Substitutions in a nanobody designed against a plasmid stabilization protein

The target is a plasmid stabilization protein from Alphaproteobacteria.

Target sequence: MPDLVYRPAALADLDAIYDHIAADNPRRAFAYVQDIRERCRLLETHPRLGPAREDLGIGVRIYTTLQRVMVAYRISENSISIVRVFYGERDYAALMRAQDDAEPSDTA

Starting nanobody, numbered sequentially along the chain: EVQLVESGGGLVQAGGSLRLSCAASGFTFSDYTMGWYRQAPGKQRVVVASIGPDGLIFYPDSVKGRFTISRDNAKNTVYLQMNSLKPEDTAVYYCAKRRFTDSGIDIHWGQGTQVTVSS

Here is the predicted structure of the unmutated complex.
Amino acid sequence: MPDLVYRPAALADLDAIYDHIAADNPRRAFAYVQDIRERCRLLETHPRLGPAREDLGIGVRIYTTLQRVMVAYRISENSISIVRVFYGERDYAALMRAQDDAEPSDTA
Amino acid sequence: EVQLVESGGGLVQAGGSLRLSCAASGFTFSDYTMGWYRQAPGKQRVVVASIGPDGLIFYPDSVKGRFTISRDNAKNTVYLQMNSLKPEDTAVYYCAKRRFTDSGIDIHWGQGTQVTVSS
Repeated sequence: MPDLVYRPAALADLDAIYDHIAADNPRRAFAYVQDIRERCRLLETHPRLGPAREDLGIGVRIYTTLQRVMVAYRISENSISIVRVFYGERDYAALMRAQDDAEPSDTA
Repeated sequence: EVQLVESGGGLVQAGGSLRLSCAASGFTFSDYTMGWYRQAPGKQRVVVASIGPDGLIFYPDSVKGRFTISRDNAKNTVYLQMNSLKPEDTAVYYCAKRRFTDSGIDIHWGQGTQVTVSS
């Protein structure tokens, strides 16, 4: 069974979502981020829930939840990797393409 | 032991400026989101600025353009420059370190420093 893993950028995204809501309501901010995490746990048992978006990067899938949250993730043999978490009307396609283009390939 | 020590608070007239500092120790400072929260009497403690380990900065609309957060990782210090202060900015200001983990949010608070803005 694949483990759900958050990449550092995804954790930073959750932190930013917390800030956006915690400016007015810290209890709601905490609850909302917990809801996002619970919805992402569905990917452990339904890894193909988000449609493939190869135009955003090799192996990228987008899972939309809570009406305003887009979760970018990849599936591997042993893990579901949460790459980014976008909130609201951000241009996530542009952000994903810039991130993928900037990442150099490692060679053994 | 984690320590967060705020300084720079005080009494200032509306339209004035203050600079808050927070000296941090007992953890790897550069790995954490550092933030400033405030709590006015009878209100919830709310975030007014944060700066992540990657340098991403957040301000709510109520302070955007007036408050500036910065960090100096070499000195383990986070700052809040507050300009154009208003009476509604009166509150206890807390420094915080924050990090998301697999189990939730890990938040640690300083003791707080009082900021009073007179009309």

Every structure and outcome here is a computed prediction, with no laboratory measurement behind it.

Step 1. Suppose we can only afford variants that improve on the parent, the best design so far. Does the binder substitution S50Y qualify?

Result: It doesn't; predicted binding falls sharply. In the parent, S50 of CDR2 hydrogen-bonds to the target's D19. The variant has no reliable pose, so we can only infer the cause: tyrosine also has a hydroxyl, but carries it on a ring that is probably too large for this spot.

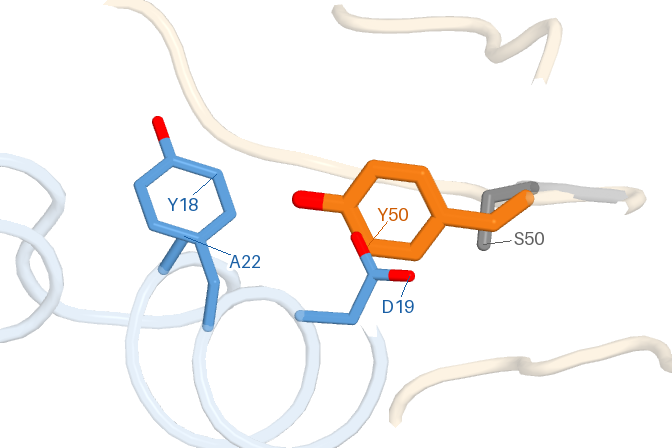
S50Y is laid onto the parent's pose near target Y18, D19 and A22, with the old side chain gray, the new one orange and target residues blue. The close-ups each come from a single predicted structure, whose polar contacts are dashed; the text goes by what most predictions agree on, which may be fewer bonds.

Step 2. Does T33S make the association with the target less stable?

Result: No, predicted stability is about the same. T33 in CDR1 hydrogen-bonds to the target's D15 and rests against it. Serine keeps the bond and loses the packing, while the binder's Q44 picks up a contact with target P26. The threonine methyl seems to matter little, and the parent stays as it is.

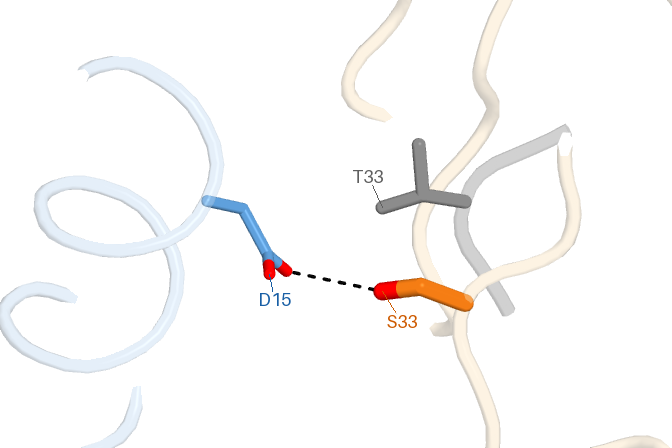
T33S is shown beside the target's D15.

Step 3. How do R98N and D102Y together alter the interaction?

Result: The modelled interaction is greatly diminished. Both positions lie in CDR3, where R98 forms salt bridges with the target's D15 and D19 and lies against its Y18, and D102 makes a backbone hydrogen bond to target R37. The variant cannot be placed with confidence. Losing a positive charge opposite acidic residues is a plausible cause, but the new tyrosine may contribute.

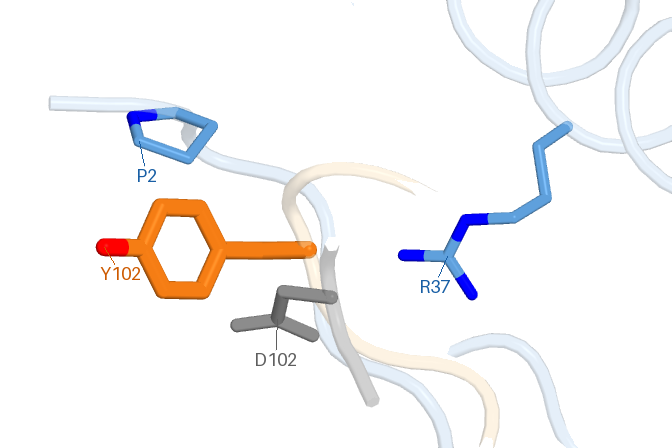
D102Y appears with target P2 and R37.

Step 4. If only tighter binders earn a place, does F58Y with R98H earn one?

Result: It doesn't; computed binding goes far down. The parent's F58, in CDR2, lies against D19, H20 and A23 on a target helix, and tyrosine adds a polar hydroxyl to that ring. Histidine at 98 is shorter than arginine and mostly neutral, so it probably cannot keep the salt bridges. No dependable pose emerges, and the effects cannot be separated.

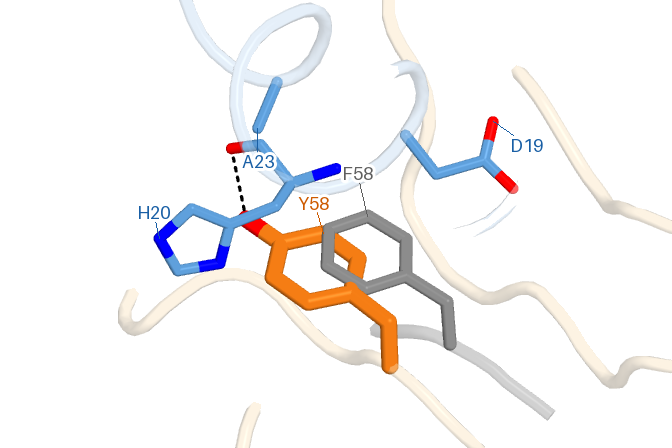
F58Y is shown with target D19, H20 and A23.

Step 5. Do G104E and I105N destabilize the complex?

Result: Yes, the complex is predicted to be less stable. In the parent's CDR3, G104 only grazes the target's R37, while I105 packs against its F30. The variant's pose is uncertain. Replacing glycine may restrict the loop, and asparagine is a poor match for a hydrophobic ring, so either substitution could be responsible.

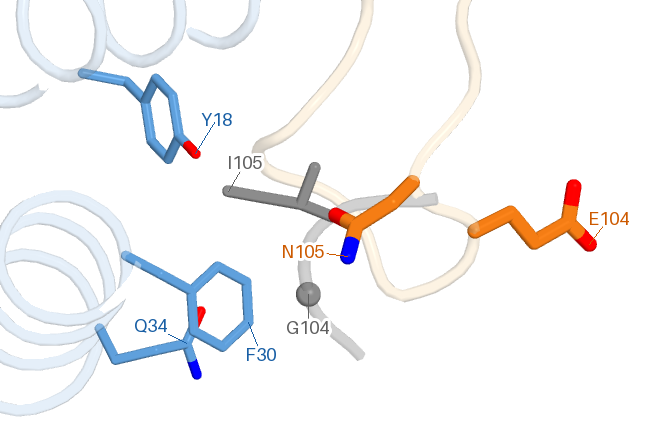
I105N and G104E are drawn near target Y18, F30 and Q34.

Step 6. What do R98H and F100I do to the interaction?

Result: The predicted interaction is much weaker. F100 in CDR3 covers the target's L14, D15, Y18 and V33, next to the salt bridges made by the binder's R98. Isoleucine is smaller but still hydrophobic, whereas histidine gives up both reach and most of the charge. That makes R98H a reasonable suspect, though we have neither a trustworthy pose nor a single substitution to confirm it.

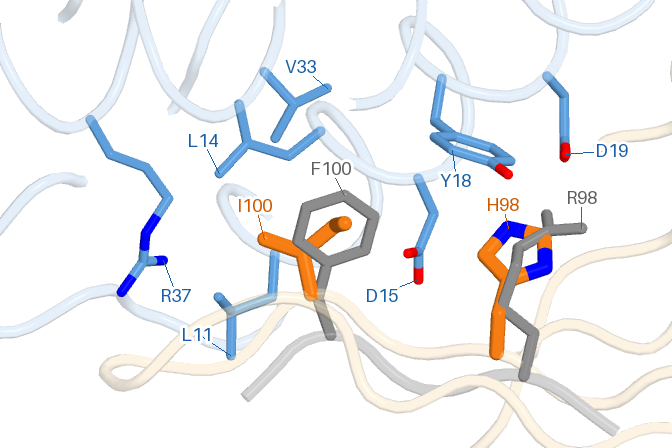
F100I and R98H appear among target residues including L14, D15, Y18, D19 and V33.

Step 7. Would S50R pass a cut that demands better binding?

Result: It wouldn't; expected binding drops steeply. Arginine could in principle turn serine's hydrogen bond to the target's D19 into a salt bridge, yet no convincing pose results. Tyrosine and arginine differ in chemistry but are both bulky, which suggests that position 50 has little room to spare.

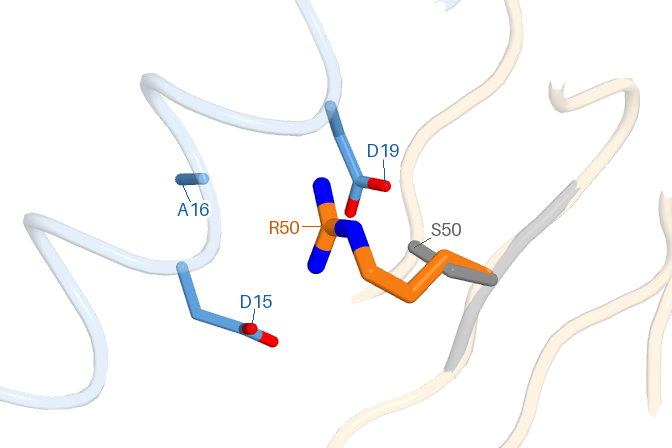
S50R is laid onto the parent's pose beside target D15, A16 and D19.

Step 8. Does S103L loosen the association?

Result: No, computed stability hardly changes. This CDR3 residue only brushes the target's R37, whether it is serine or leucine. The added hydrophobic bulk apparently finds no surface to bury itself against, and the substitution is not carried forward.

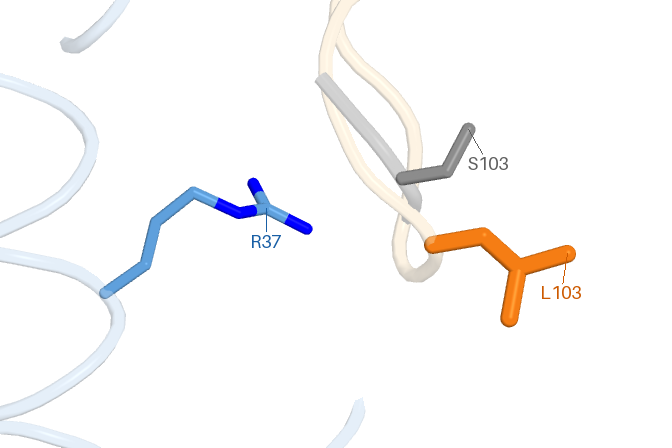
S103L is shown next to the target's R37.

Step 9. How does D102N change the interaction?

Result: The predicted interaction is enhanced, and this variant becomes the parent. N102 keeps the backbone hydrogen bond to the target's R37. It also packs against V5 and Y6 on a target strand and hydrogen-bonds to the backbone of that Y6. Asparagine is nearly the size of aspartate, but it is neutral and can donate a hydrogen bond, which probably suits it better to a strand's exposed backbone.

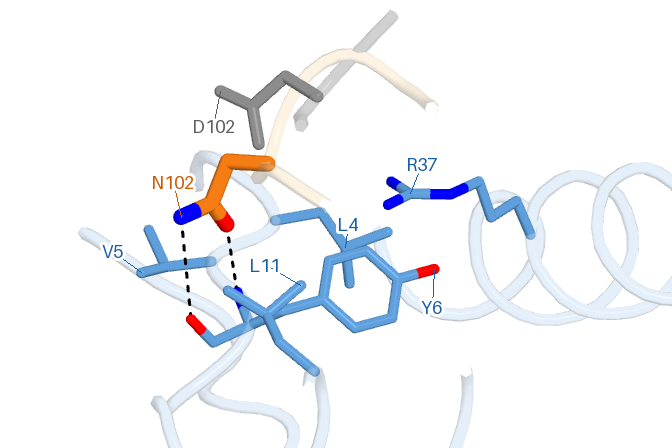
D102N is drawn with target L4, V5, Y6, L11 and R37.

Step 10. With a budget only for improved binding, is F58I worth making?

Result: It isn't; modelled binding goes down a long way. Isoleucine touches the target's A16 in place of the D19, H20 and A23 covered by phenylalanine. Binder framework contacts go too: Y37 loses a hydrogen bond to target Y18, V46 its packing with target D24, and V47 a backbone hydrogen bond with target A22. The flat ring may therefore help seat this whole face of the nanobody on the helix.

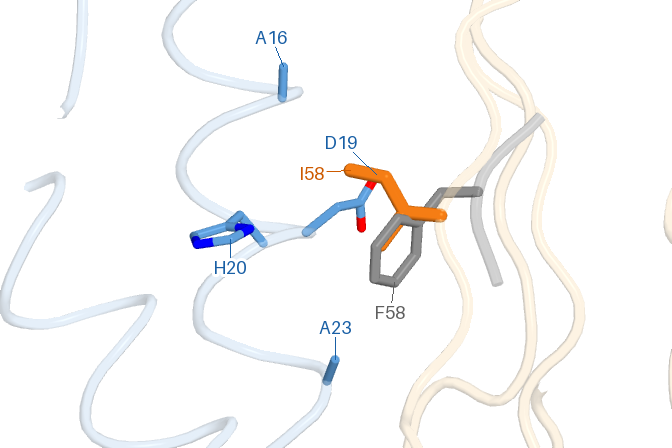
F58I appears beside target A16, D19, H20 and A23.

Step 11. Is the association less stable with R98D and T101V?

Result: Yes, it is predicted to be far less stable, and no clear pose is found. Aspartate puts a negative charge where arginine pairs with the target's D15 and D19, so repulsion is likely. T101 in CDR3 bonds to target R37 through its backbone, which valine could in principle also do, although its own effect is not isolated.

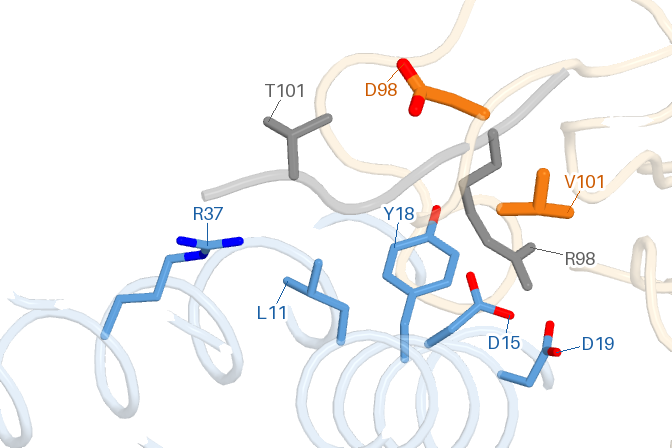
R98D and T101V are laid onto the parent's pose near target L11, D15, Y18, D19 and R37.

Step 12. What happens to the interaction when R98H is paired with N102F?

Result: The computed interaction is severely diminished, and the binder's placement is unreliable. Histidine again threatens the salt bridges to the target's D15 and D19. Phenylalanine, meanwhile, replaces the small amide beside target V5 and Y6 with a large ring that has no hydrogen-bonding group. Both substitutions may be costly.

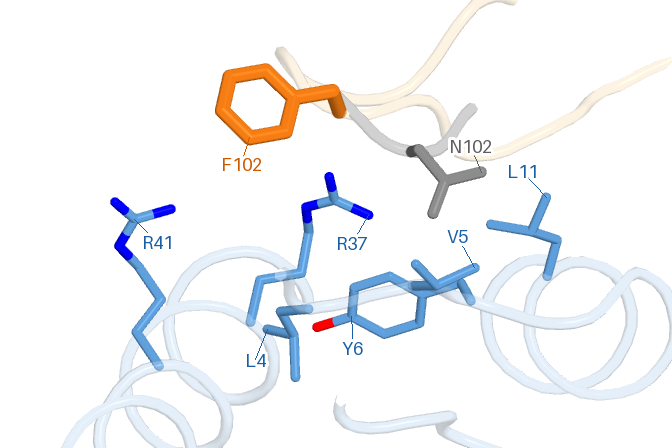
N102F is shown among target L4, V5, Y6, L11, R37 and R41.

Step 13. Do F58L and N102E together qualify as an improvement in binding?

Result: They don't; predicted binding is far lower. Leucine removes the ring that lies along the target helix, and glutamate brings a negative charge back to position 102, on a longer side chain near target V5 and Y6. Either could spoil a close fit, but there is no credible pose to show how.

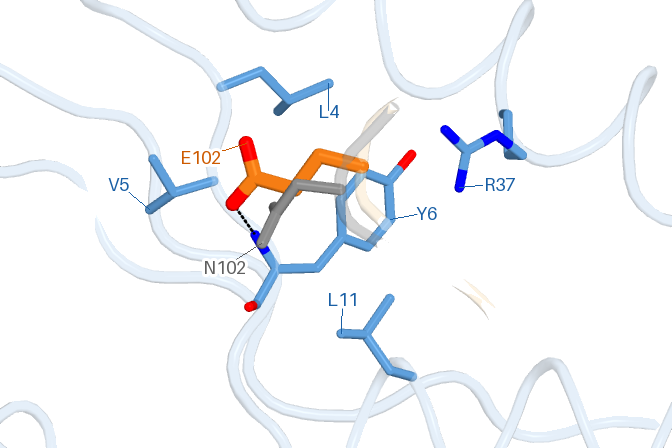
N102E is drawn near target L4, V5, Y6, L11 and R37.

Step 14. Do T101S and I107F make the complex less stable?

Result: No, the modelled complex becomes more stable, and both substitutions pass into the parent. S101 makes the same backbone hydrogen bond to the target's R37 as threonine does. Position 107, also in CDR3, only skims target Y18 with either side chain. The contacts do not explain the gain, and neither substitution can claim it alone.

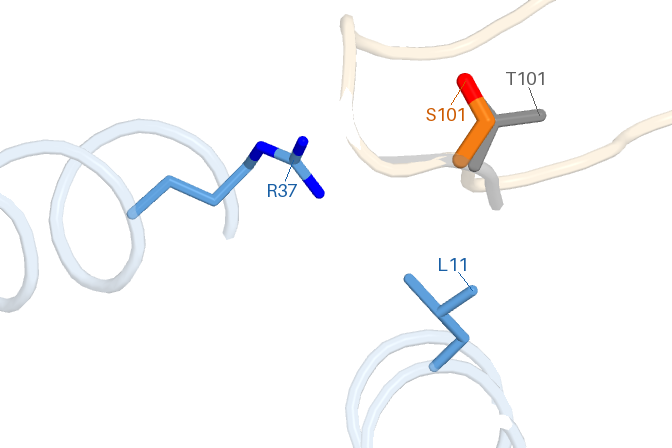
T101S appears with target L11 and R37.

Step 15. How does the interaction respond to F58L with S103N?

Result: It is predicted to be diminished. L58 contacts the target's A16 and D19 but loses the H20 and A23 contacts of phenylalanine, while the binder's V47 gains packing with target D19. N103, like serine, has only a glancing contact with target R37. The lost ring is the likelier cause, in line with F58I, though here it is not tested alone.

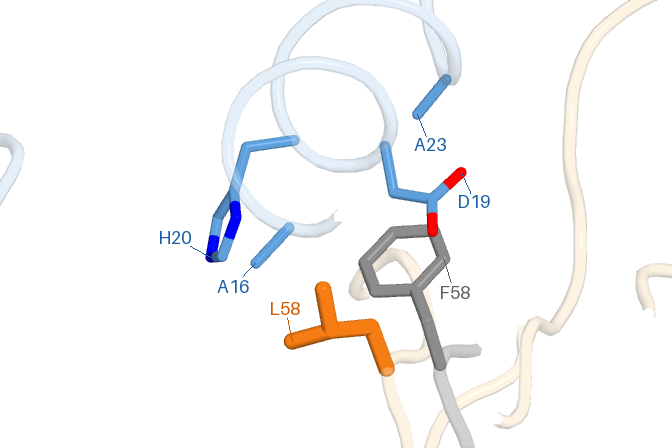
F58L is shown beside target A16, D19, H20 and A23.

Step 16. If we keep only what binds better, do we keep F100I with F107I?

Result: We do; predicted binding goes up, and this is the new parent. I100 holds on to the target's L14 and D15 but gives up its Y18 and V33. Other binder residues take these over: the restored I107 now packs against target Y18 and F30, and I105 gains target V33. A smaller residue at 100 may let the loop settle differently, although the gain belongs to the pair. It also suggests that R98H is the main burden in step 6.

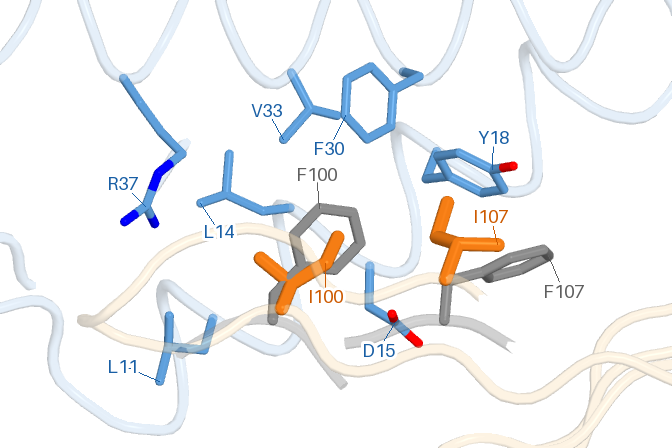
F100I and F107I are drawn among target residues including L14, D15, Y18, F30 and V33.

Step 17. Does I105L destabilize the association?

Result: Yes, the expected stability is lower. The parent's I105 nestles against F30, V33 and Q34 on a target helix, and leucine keeps only the F30 contact. These side chains are isomers and similarly hydrophobic, so the difference probably comes from shape, with isoleucine's branch near the backbone fitting this surface better.

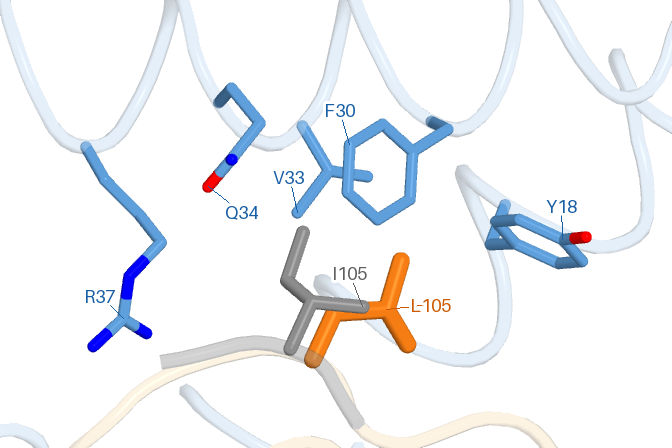
I105L appears with target Y18, F30, V33, Q34 and R37.

Step 18. What effect do F58Y and N102S have on the interaction?

Result: The modelled interaction is strongly diminished. Y58 keeps contact with the target's D19 but loses its A23. S102 preserves the hydrogen bonds to target Y6 and R37, yet no longer packs against target V5 and Y6. The binder's I100 gains a contact with target V33, evidently without making up the difference. Packing is lost at both substituted positions, so retaining a ring and the hydrogen bonds appears not to be enough.

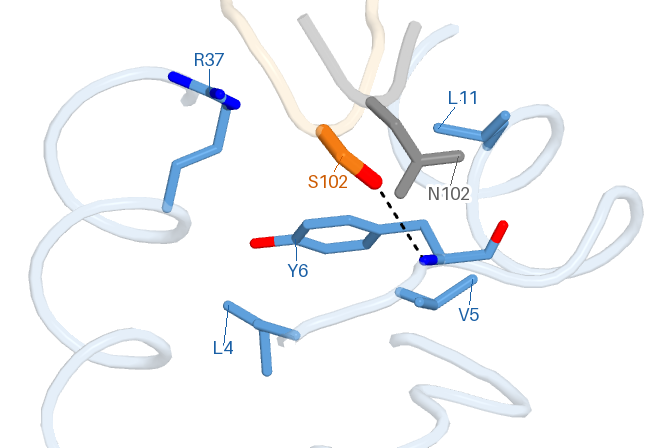
N102S is shown with target L4, V5, Y6, L11 and R37.

Step 19. Does N102I with I107W meet the requirement of improved binding?

Result: It doesn't; computed binding falls heavily, and the pose shifts. I102 loses the hydrogen bonds and strand packing, and merely grazes the target's F30, Q34 and R41. W107 finds no lasting contact. The binder's T33 trades its bond to target D15 for one to the backbone of target A12, and its V46 leaves target A23 and D24. New packing, of binder D31 with target P8 and binder P53 with target A12, does not compensate. The missing amide, the bulky tryptophan or both may displace the loop.

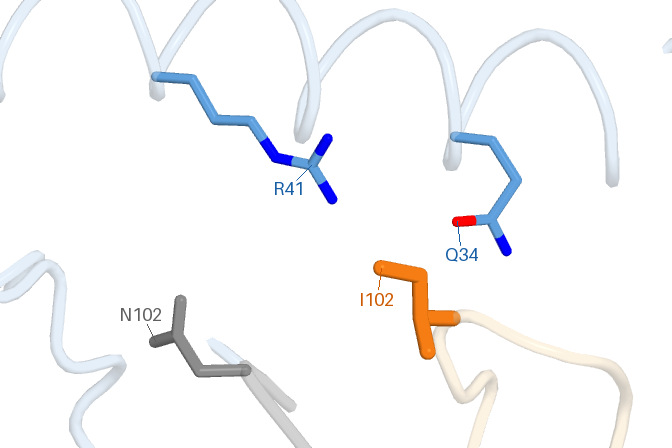
N102I is drawn near target Q34 and R41, with the parent laid onto the new pose.

The best design in the series is the one from step 16, which is predicted to bind far better than the start, with moderate confidence in its modelled interface. It carries F100I, T101S and D102N, with position 107 back at its original isoleucine.

Final sequence: EVQLVESGGGLVQAGGSLRLSCAASGFTFSDYTMGWYRQAPGKQRVVVASIGPDGLIFYPDSVKGRFTISRDNAKNTVYLQMNSLKPEDTAVYYCAKRRISNSGIDIHWGQGTQVTVSS

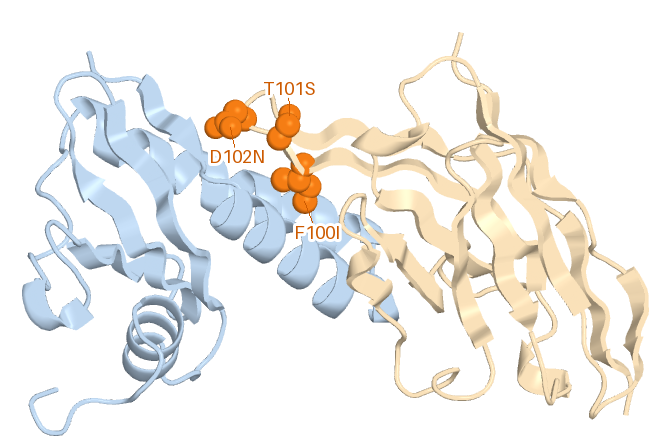
The whole final complex has the target in pale blue, the binder in pale orange and the side chains that differ from the start as orange spheres.

So what does this target want from a binder? Opposite its acidic D15 and D19, the predictions favor arginine at binder position 98, supported by small hydroxyl residues: serine at 50, and threonine or serine at 33. Every variant lacking R98 fares far worse, though each also carries another substitution. Along the same helix, around target A22 and A23, they favor phenylalanine at 58, alongside the binder's framework V46 and V47.

In CDR3, the predictions favor asparagine at 102, which both packs against the target's strand at V5 and Y6 and hydrogen-bonds to its backbone, while the backbone of binder residues 101 and 102 holds target R37. The best design meets the largely hydrophobic surface of target L14, Y18, F30 and V33 with isoleucines at 100, 105 and 107. These are best considered together, since their contacts seem to depend on one another.

The predictions argue against bulk at 50, loss of the positive charge at 98, and replacing the plain ring at 58. They also disfavor trading the amide at 102 for an acid and, on the evidence of paired substitutions only, for serine or a large hydrophobic residue. At 105, even the small change of shape from isoleucine to leucine is predicted to cost binding.